# Reshaping a minibinder for a ribosomal subunit interface protein

The target, a Planctomycetaceae ribosomal subunit interface protein (possibly one domain of it): MRVLCDIDKTLPTLVRPVAEQKTASKLDRFAESVEEVHVMVKDLNGPKGGIDTECQIRVRLRNMPPVIVQQRSESIGKALYNALERASRNVARSIEKQTQRLHGANRRLPRTA

The starting 63-residue minibinder: MSEEEKLVEKIKRIIRDITRNMSKEEAERVLEEIFKEVSKNFKDEELKDEIWDFILEFAEKLQ

Predicted starting complex, target first:
């Protein structure tokens, strides 16, 4: 699983390595289905006290449409955390749907009562 | 309070204390070293994630 991070220059240099580690930690369980994860973190030019960070995550999946999520927050950590949570849930759904589609014909004969 | 929660709070306090009298540049270098040590030495992903979040929040305040 390849992780690419594009971090706004106005943000601390530490954001890139932390984003890489958190992304790998959160999405590693899907590594067999994930080809690439692109994490973009932008500093929004908001005044103080408002929403001023945006995190967009694009997950390229093997044989499935990509997952794209976007979160805004007043803090970098929250924007990243929320985006990763949503990306993880959406990736899990896509994999589950793909599995059901591939095995749909064989599911007409339940094995349990 | 759990031992894990106590450990995290100690790390946060250490970060605040050792960087208090540092320049912005020195504090950023210390944060990078702490990030590397936590990433290398901690196996608990939940603890690492919490410390990583704190490191990000602290670095943001240095701006």
């Amino acid at each position: 699983m390849r992780v690419l991070c594009d971090i706004d220059k106005t943000l601390p240099t530490l954001v890139r390595p932390v984003a890489e580690q958190k992304t790998a930690s959160k999405l590693d369980r899907f590594a067999e289905s994930v080809e690439e994860v692109h994490v973009m973190v932008k500093d929004l030019n908001g005044p103080k006290g408002g929403i001023d960070t945006e995190c967009q995550i694009r997950v390229r999946l093997r044989n499935m449409p990509p997952v794209i999520v976007q979160q805004r927050s007043e803090s970098i950590g929250k924007a990243l955390y929320n985006a990763l949570e949503r990306a993880s849930r959406n990736v899990a759904r896509s994999i589950e749907k793909q599995t059901q589609r591939l095995h749909g014909a064989n599911r007409r004969l339940p094995r349990t009562a | 309070m759990s031992e894990e929660e106590k450990l995290v709070e100690k790390i946060k306090r250490i970060i605040r204390d050792i960087t208090r009298n540092m320049s912005k540049e020195e504090a950023e270098r210390v944060l990078e070293e702490i990030f590397k040590e936590v990433s290398k030495n901690f196996k608990d992903e939940e603890l690492k994630d919490e410390i990583w979040d704190f490191i990000l929040e602290f670095a943001e305040k240095l701006q």

The target's site includes a helical stretch from Leu14 to Ser25, the loop around Pro12, and a neighboring patch around Ile76. The binder faces it with helices 2 and 3 and its tail. All structures and binding effects here are computed, not measured, and may be mistaken.

## Round 1: p.Glu25Lys/p.Glu37Tyr

Q: Neither of these helix 2 glutamates steadily touches the target. Does replacing them matter?

A: The predicted effect is positive, and this becomes the working design. Neither new residue makes steady contact, but binder Trp52 gains target Val18, and binder Gln63 hydrogen-bonds to the backbone of target Thr10. Any benefit seems indirect and cannot be assigned to either change.

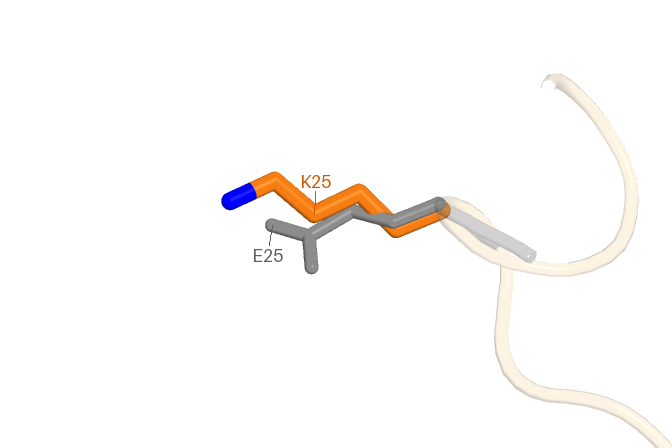
p.Glu25Lys, with the old side chain gray and the new orange; target residues, blue in close-ups, are too distant to appear. Throughout, dashed lines are the polar contacts of just the one model drawn; a bond that most other predictions lack is treated as absent in the text.

## Round 2: p.Phe35Trp/p.Leu56Met

Q: Binder Phe35 rests on target Leu14, Pro17, Val18 and Gln21, and binder Leu56 on Val15 and Val18. What do a larger ring and a more flexible chain do?

A: The pair scores far below the working design, with no reliable binding arrangement. Either change might disturb this hydrophobic center.

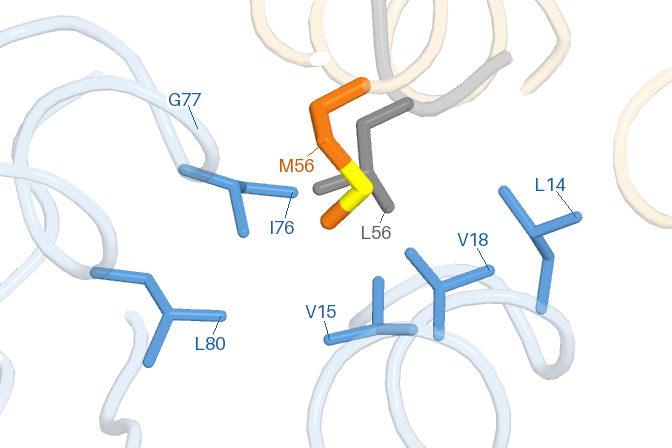
p.Leu56Met near target Val15, Val18 and Ile76.

## Round 3: p.Gln63Asn

Q: The binder's terminal Gln63 touches target Pro12 and hydrogen-bonds to Thr10's backbone. What if it is one carbon shorter?

A: The predicted effect is strongly negative. Asparagine keeps Pro12 but loses the hydrogen bond, probably for lack of reach, and binder Trp52 loses target Val18.

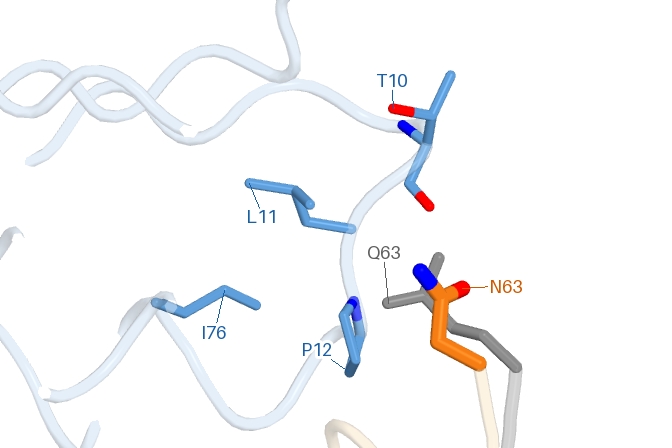
p.Gln63Asn beside target Thr10 and Pro12.

## Round 4: p.Asp49Trp/p.Asp53Glu

Q: Both helix 3 aspartates form salt bridges with target Lys22. How do a ring and a longer acid compare?

A: They are computed to be very unfavorable. Trp49 lies against target Lys22, Leu80 and Tyr81, and Glu53 against Lys78. Binder Ser39 gains a hydrogen bond to target Gln21, while binder Leu31 leaves Leu14. Both Lys22 salt bridges vanish, and the new packing apparently cannot compensate.

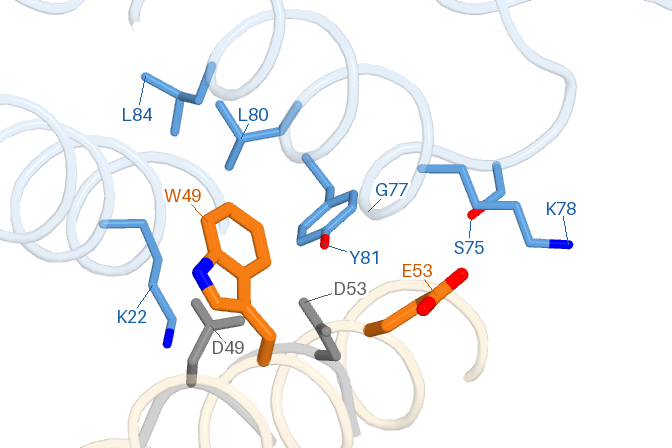
p.Asp49Trp/p.Asp53Glu near target Lys22, Lys78, Leu80 and Tyr81.

## Round 5: p.Leu31Phe/p.Trp52Tyr

Q: Binder Leu31 meets target Leu14, while binder Trp52 spans Val18, Gln21 and Lys22. How do these aromatic replacements fare?

A: They score below the working design. Phe31 only grazes Leu14, and the smaller Tyr52 keeps Gln21 and Lys22 but misses Val18. Either loss of hydrophobic cover could be responsible.

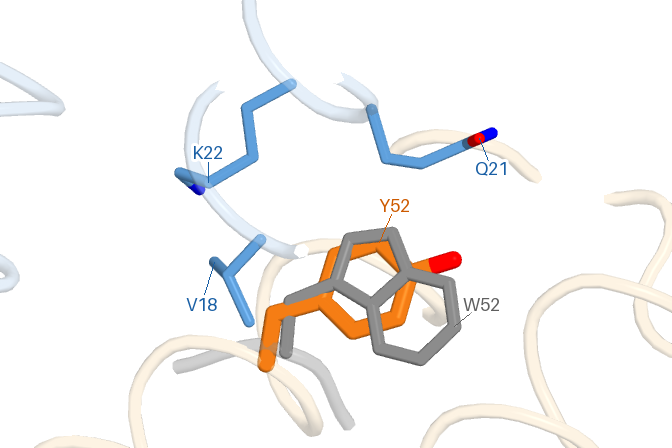
p.Trp52Tyr with target Val18, Gln21 and Lys22.

## Round 6: p.Ala59Tyr/p.Glu60Lys

Q: In helix 3, Ala59 sits against target Pro12, and Glu60 against Ser75 and Ile76. What follows from added bulk and a reversed charge?

A: The predicted effect is strongly negative. Tyr59 touches target Pro12 and Leu14. Lys60 keeps Ile76, forms a salt bridge with target Asp52 and hydrogen-bonds to Glu74's backbone. However, binder Leu31 and Glu32 lose Leu14, and binder Gln63 loses Thr10, suggesting that the new contacts displace existing ones.

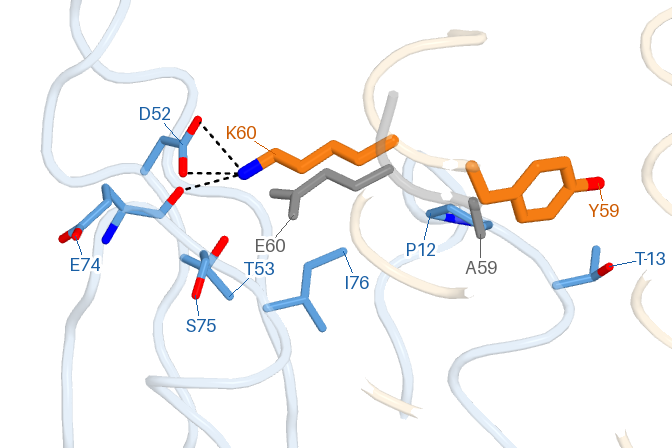
p.Ala59Tyr/p.Glu60Lys among target Pro12, Asp52, Glu74 and Ile76.

## Round 7: p.Ala59Gly

Q: What happens without the methyl group that binder Ala59 presents to target Pro12?

A: The change is computed to be unfavorable. Glycine hardly reaches Pro12, and binder Gln63 loses its bond to target Thr10. The methyl probably fills a small space, and glycine may also loosen the helix.

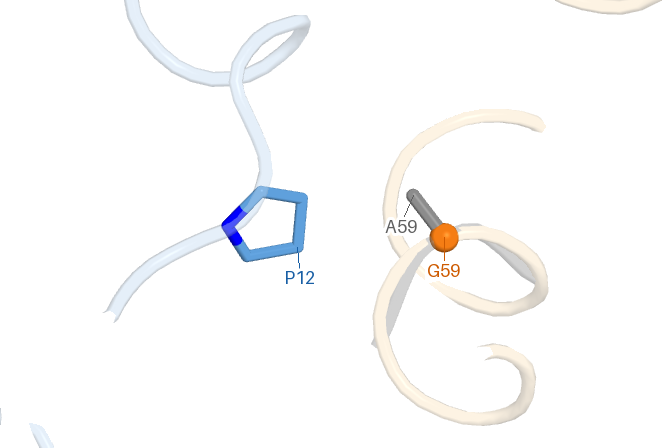
p.Ala59Gly opposite target Pro12.

## Round 8: p.Leu31Trp/p.Glu60Thr

Q: Binder Leu31 contacts target Leu14, and binder Glu60 contacts Ser75 and Ile76. What if the first grows and the second shrinks?

A: The variant scores far below the working design. Trp31 keeps Leu14, while Thr60 retains only Ile76. Binder Ser39 and Leu56 gain target Gln21 and Gly77, respectively, but binder Glu32 loses Leu14 and Gln63 loses Thr10. Crowding at 31 or reduced reach at 60 could be the cause.

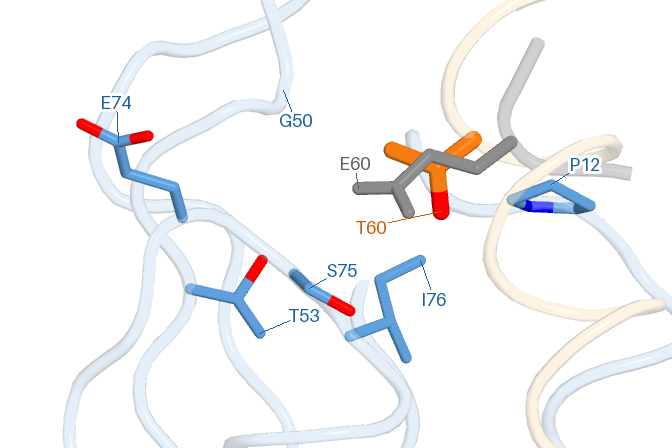
p.Glu60Thr near target Glu74, Ser75 and Ile76.

## Round 9: p.Leu31Gln

Q: Can a polar side chain stand in for binder Leu31 against target Leu14?

A: The predicted effect is neutral, so leucine stays. Glutamine still lies against Leu14. Binder Gln63 loses its hydrogen bond to target Thr10 here too, so that loss alone probably does not explain the earlier drops.

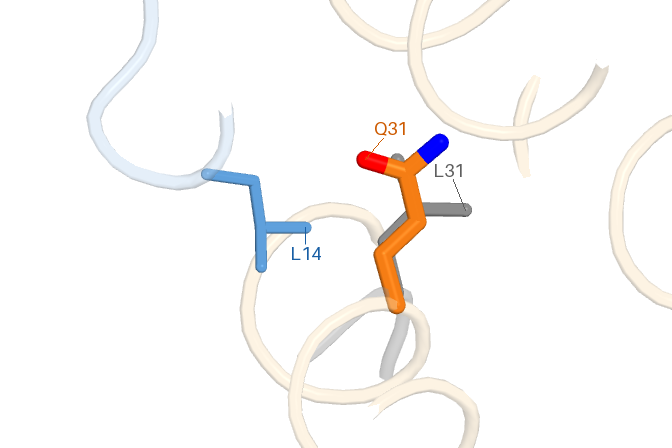
p.Leu31Gln beside target Leu14.

## Round 10: p.Glu32Lys/p.Phe35Trp

Q: Binder Glu32 hydrogen-bonds to target Thr13 and touches Leu14, while binder Phe35 covers Leu14, Pro17, Val18 and Gln21. How does this pairing do?

A: It is computed to be very unfavorable, and the binder finds no convincing placement. Both Trp35 variants share this result, hinting that the ring is too large, although it is never tested alone.

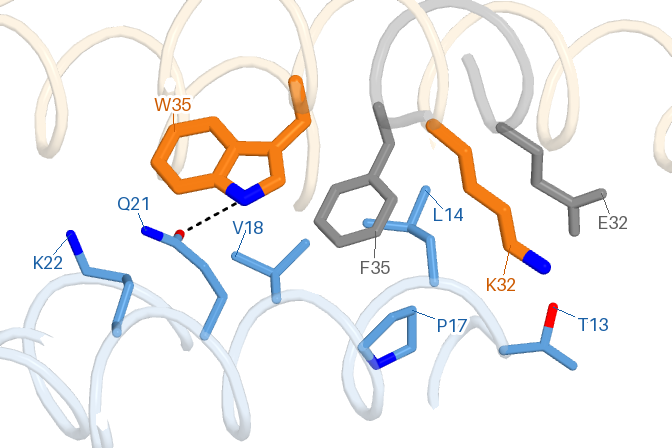
p.Glu32Lys/p.Phe35Trp near target Thr13, Leu14, Pro17, Val18 and Gln21.

## Round 11: p.Ser39Gly/p.Ile55Leu

Q: Binder Ser39 just brushes target Gln21, as binder Ile55 does Leu14. Do such light contacts matter?

A: The pair scores below the working design. Gly39 has no steady contact, and Leu55 remains marginal. Binder Leu31, Trp52 and Gln63 lose target Leu14, Val18 and Thr10, respectively, perhaps because the binder's own helices settle differently.

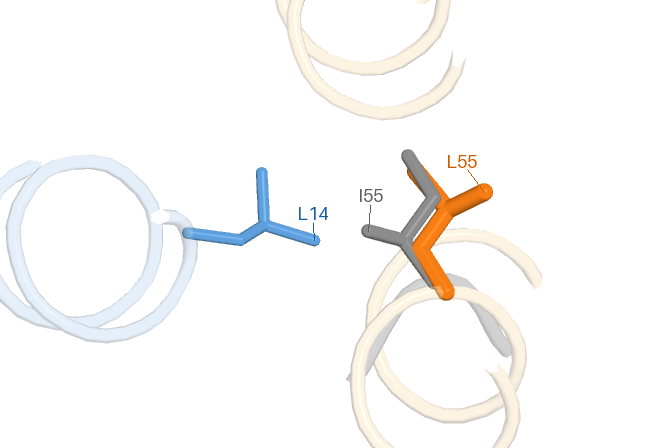
p.Ile55Leu near target Leu14.

## Round 12: p.Glu32Thr

Q: Binder Glu32 bonds to target Thr13 and leans on Leu14. What does a short, uncharged residue do there?

A: The predicted effect is positive, and Thr32 joins the working design. It loses the hydrogen bond and scarcely touches Leu14, so the contacts do not explain the gain.

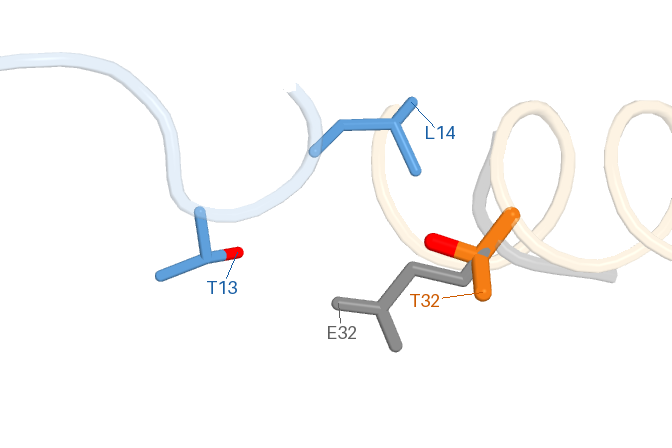
p.Glu32Thr beside target Thr13 and Leu14.

## Round 13: p.Trp52Ser/p.Leu56Arg

Q: Binder Trp52 now covers target Val18, Gln21, Lys22 and Ser25, with binder Leu56 on Val15 and Val18. How do polar replacements fare?

A: They score far below the working design, and no dependable complex emerges. Removing the broad ring while putting a charge against the valines likely disrupts the hydrophobic center.

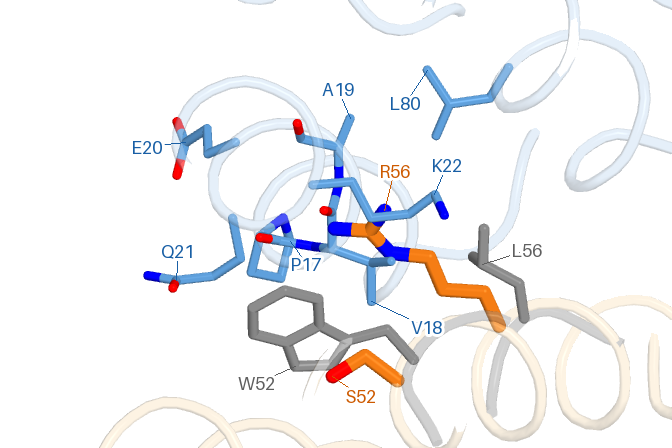
p.Trp52Ser/p.Leu56Arg laid onto the earlier design's pose, near target Val18, Gln21 and Lys22.

## Round 14: p.Ser39Val

Q: Ser39, in helix 2, only skims target Gln21. What about valine?

A: The change is computed to be favorable and enters the working design. Valine sits against Gln21, its branched nonpolar side chain plausibly filling space that serine leaves open.

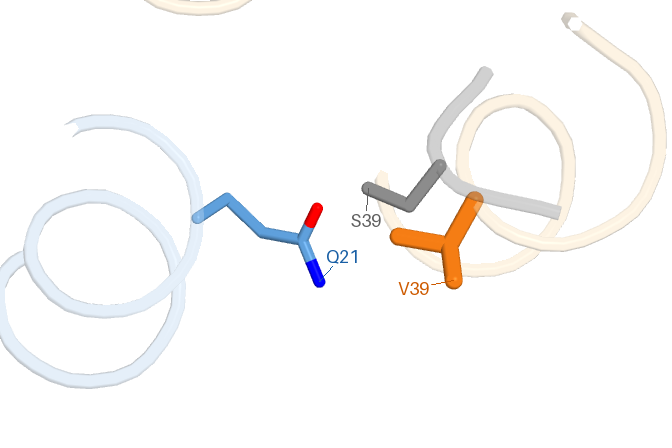
p.Ser39Val next to target Gln21.

## Round 15: p.Glu45Lys

Q: Glu45, in helix 3, hydrogen-bonds to target Ser25. What does reversing its charge do?

A: The predicted effect is strongly negative. Lysine still touches Ser25 and bonds to its backbone. Charge may be the problem, since this stretch of the target carries basic residues, including Lys22.

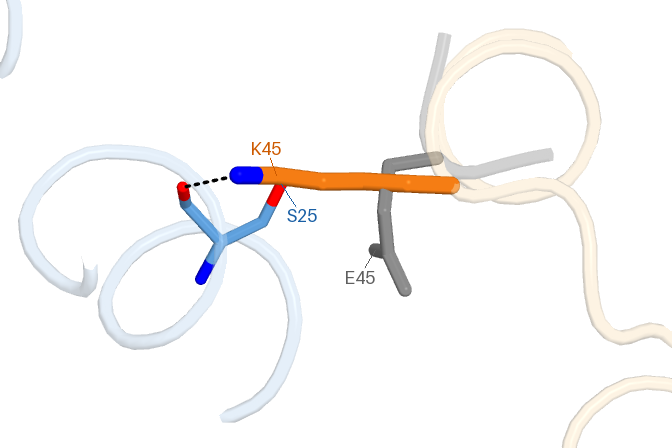
p.Glu45Lys beside target Ser25.

## Round 16: p.Lys61Ala

Q: Lys61, in helix 3, has no lasting target contact. Does trimming it matter?

A: The variant scores about level with the working design, which keeps lysine. Alanine makes no steady contact either, consistent with a position outside the interface.

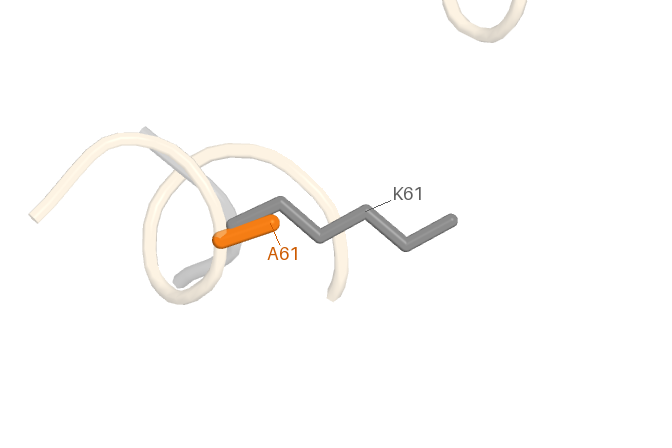
p.Lys61Ala, with no target residue close enough to draw.

## Round 17: p.Glu60Asn

Q: Binder Glu60 now lies against target Ile51 and Ile76 and hydrogen-bonds to Ile76's backbone. How does a shorter, neutral amide compare?

A: It is computed to be very unfavorable. Asn60 touches Pro12 and Ile76 without that bond, and the binder shifts. Its Thr32, Ile55 and Leu56 gain target Leu14, but Leu31 loses it, Trp52 leaves Gln21, and Asp53 loses its Lys22 salt bridge. Glutamate's length and charge together may hold the binder in register.

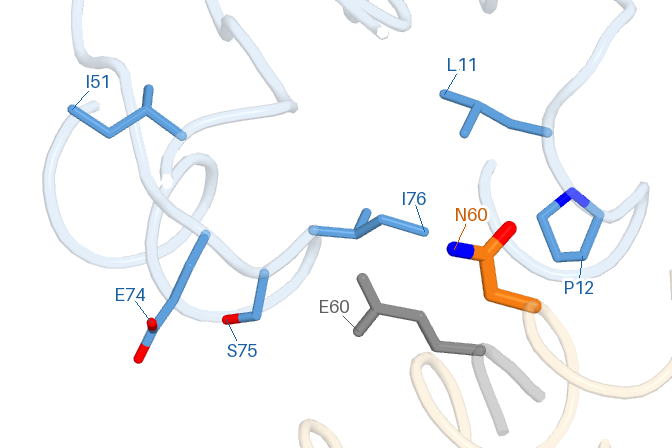
p.Glu60Asn among target Pro12, Ile51 and Ile76.

## Round 18: p.Leu56Met

Q: Binder Leu56 nestles against target Val15, Val18 and Gly77. What does methionine do on its own?

A: It scores far below the working design, despite keeping those contacts and adding target Ile76. The contacts offer no explanation, though branched leucine may fit more snugly. Methionine could thus have contributed in round 2.

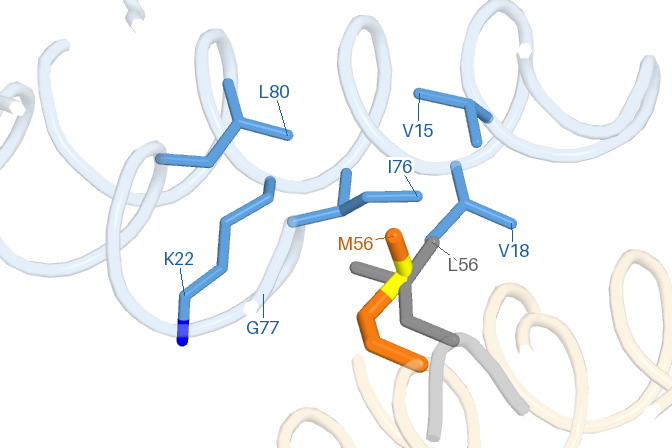
p.Leu56Met among target Val15, Val18, Ile76 and Gly77.

## The resulting design

The best design carries p.Glu25Lys/p.Glu32Thr/p.Glu37Tyr/p.Ser39Val. It scores far above the start, and its interface is predicted with confidence.

Its sequence: MSEEEKLVEKIKRIIRDITRNMSKKEAERVLTEIFKYVVKNFKDEELKDEIWDFILEFAEKLQ

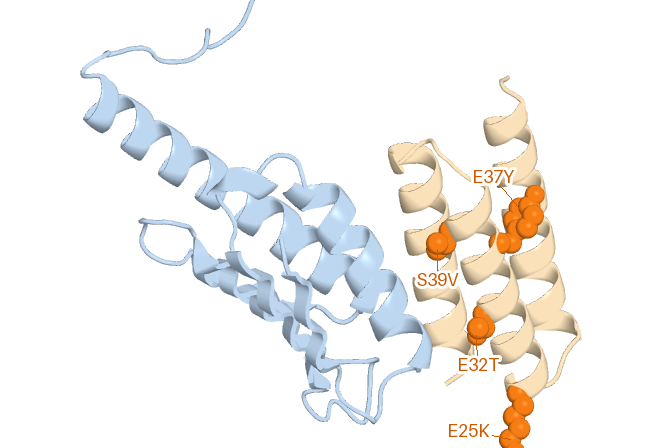
The final complex, with the target pale blue, the binder pale orange and the changed side chains as orange spheres.

## What this target wants

The predictions favor a hydrophobic center of binder Phe35, Trp52 and Leu56 around target Val18. They also favor acids at binder positions 45, 49 and 53, facing target Ser25 and Lys22. At the other end, they prefer the binder's small Ala59 against target Pro12, its long, acidic Glu60 at Ile76, and Gln63 reaching Thr10. The evidence for positions 35, 49, 52 and 53 comes only from paired changes.

The computed gains come at the edges: binder Val39 against target Gln21, Thr32 near Leu14, and the Lys25/Tyr37 pair away from the interface. Binder position 31 tolerates glutamine, and 61 tolerates alanine.

The predictions argue against a positive charge at 45, methionine at 56, shorter side chains at 59, 60 or 63, and, less certainly, larger rings at 31, 35 or 59. Extra contacts alone are a poor guide, since several variants gain them and still score far lower.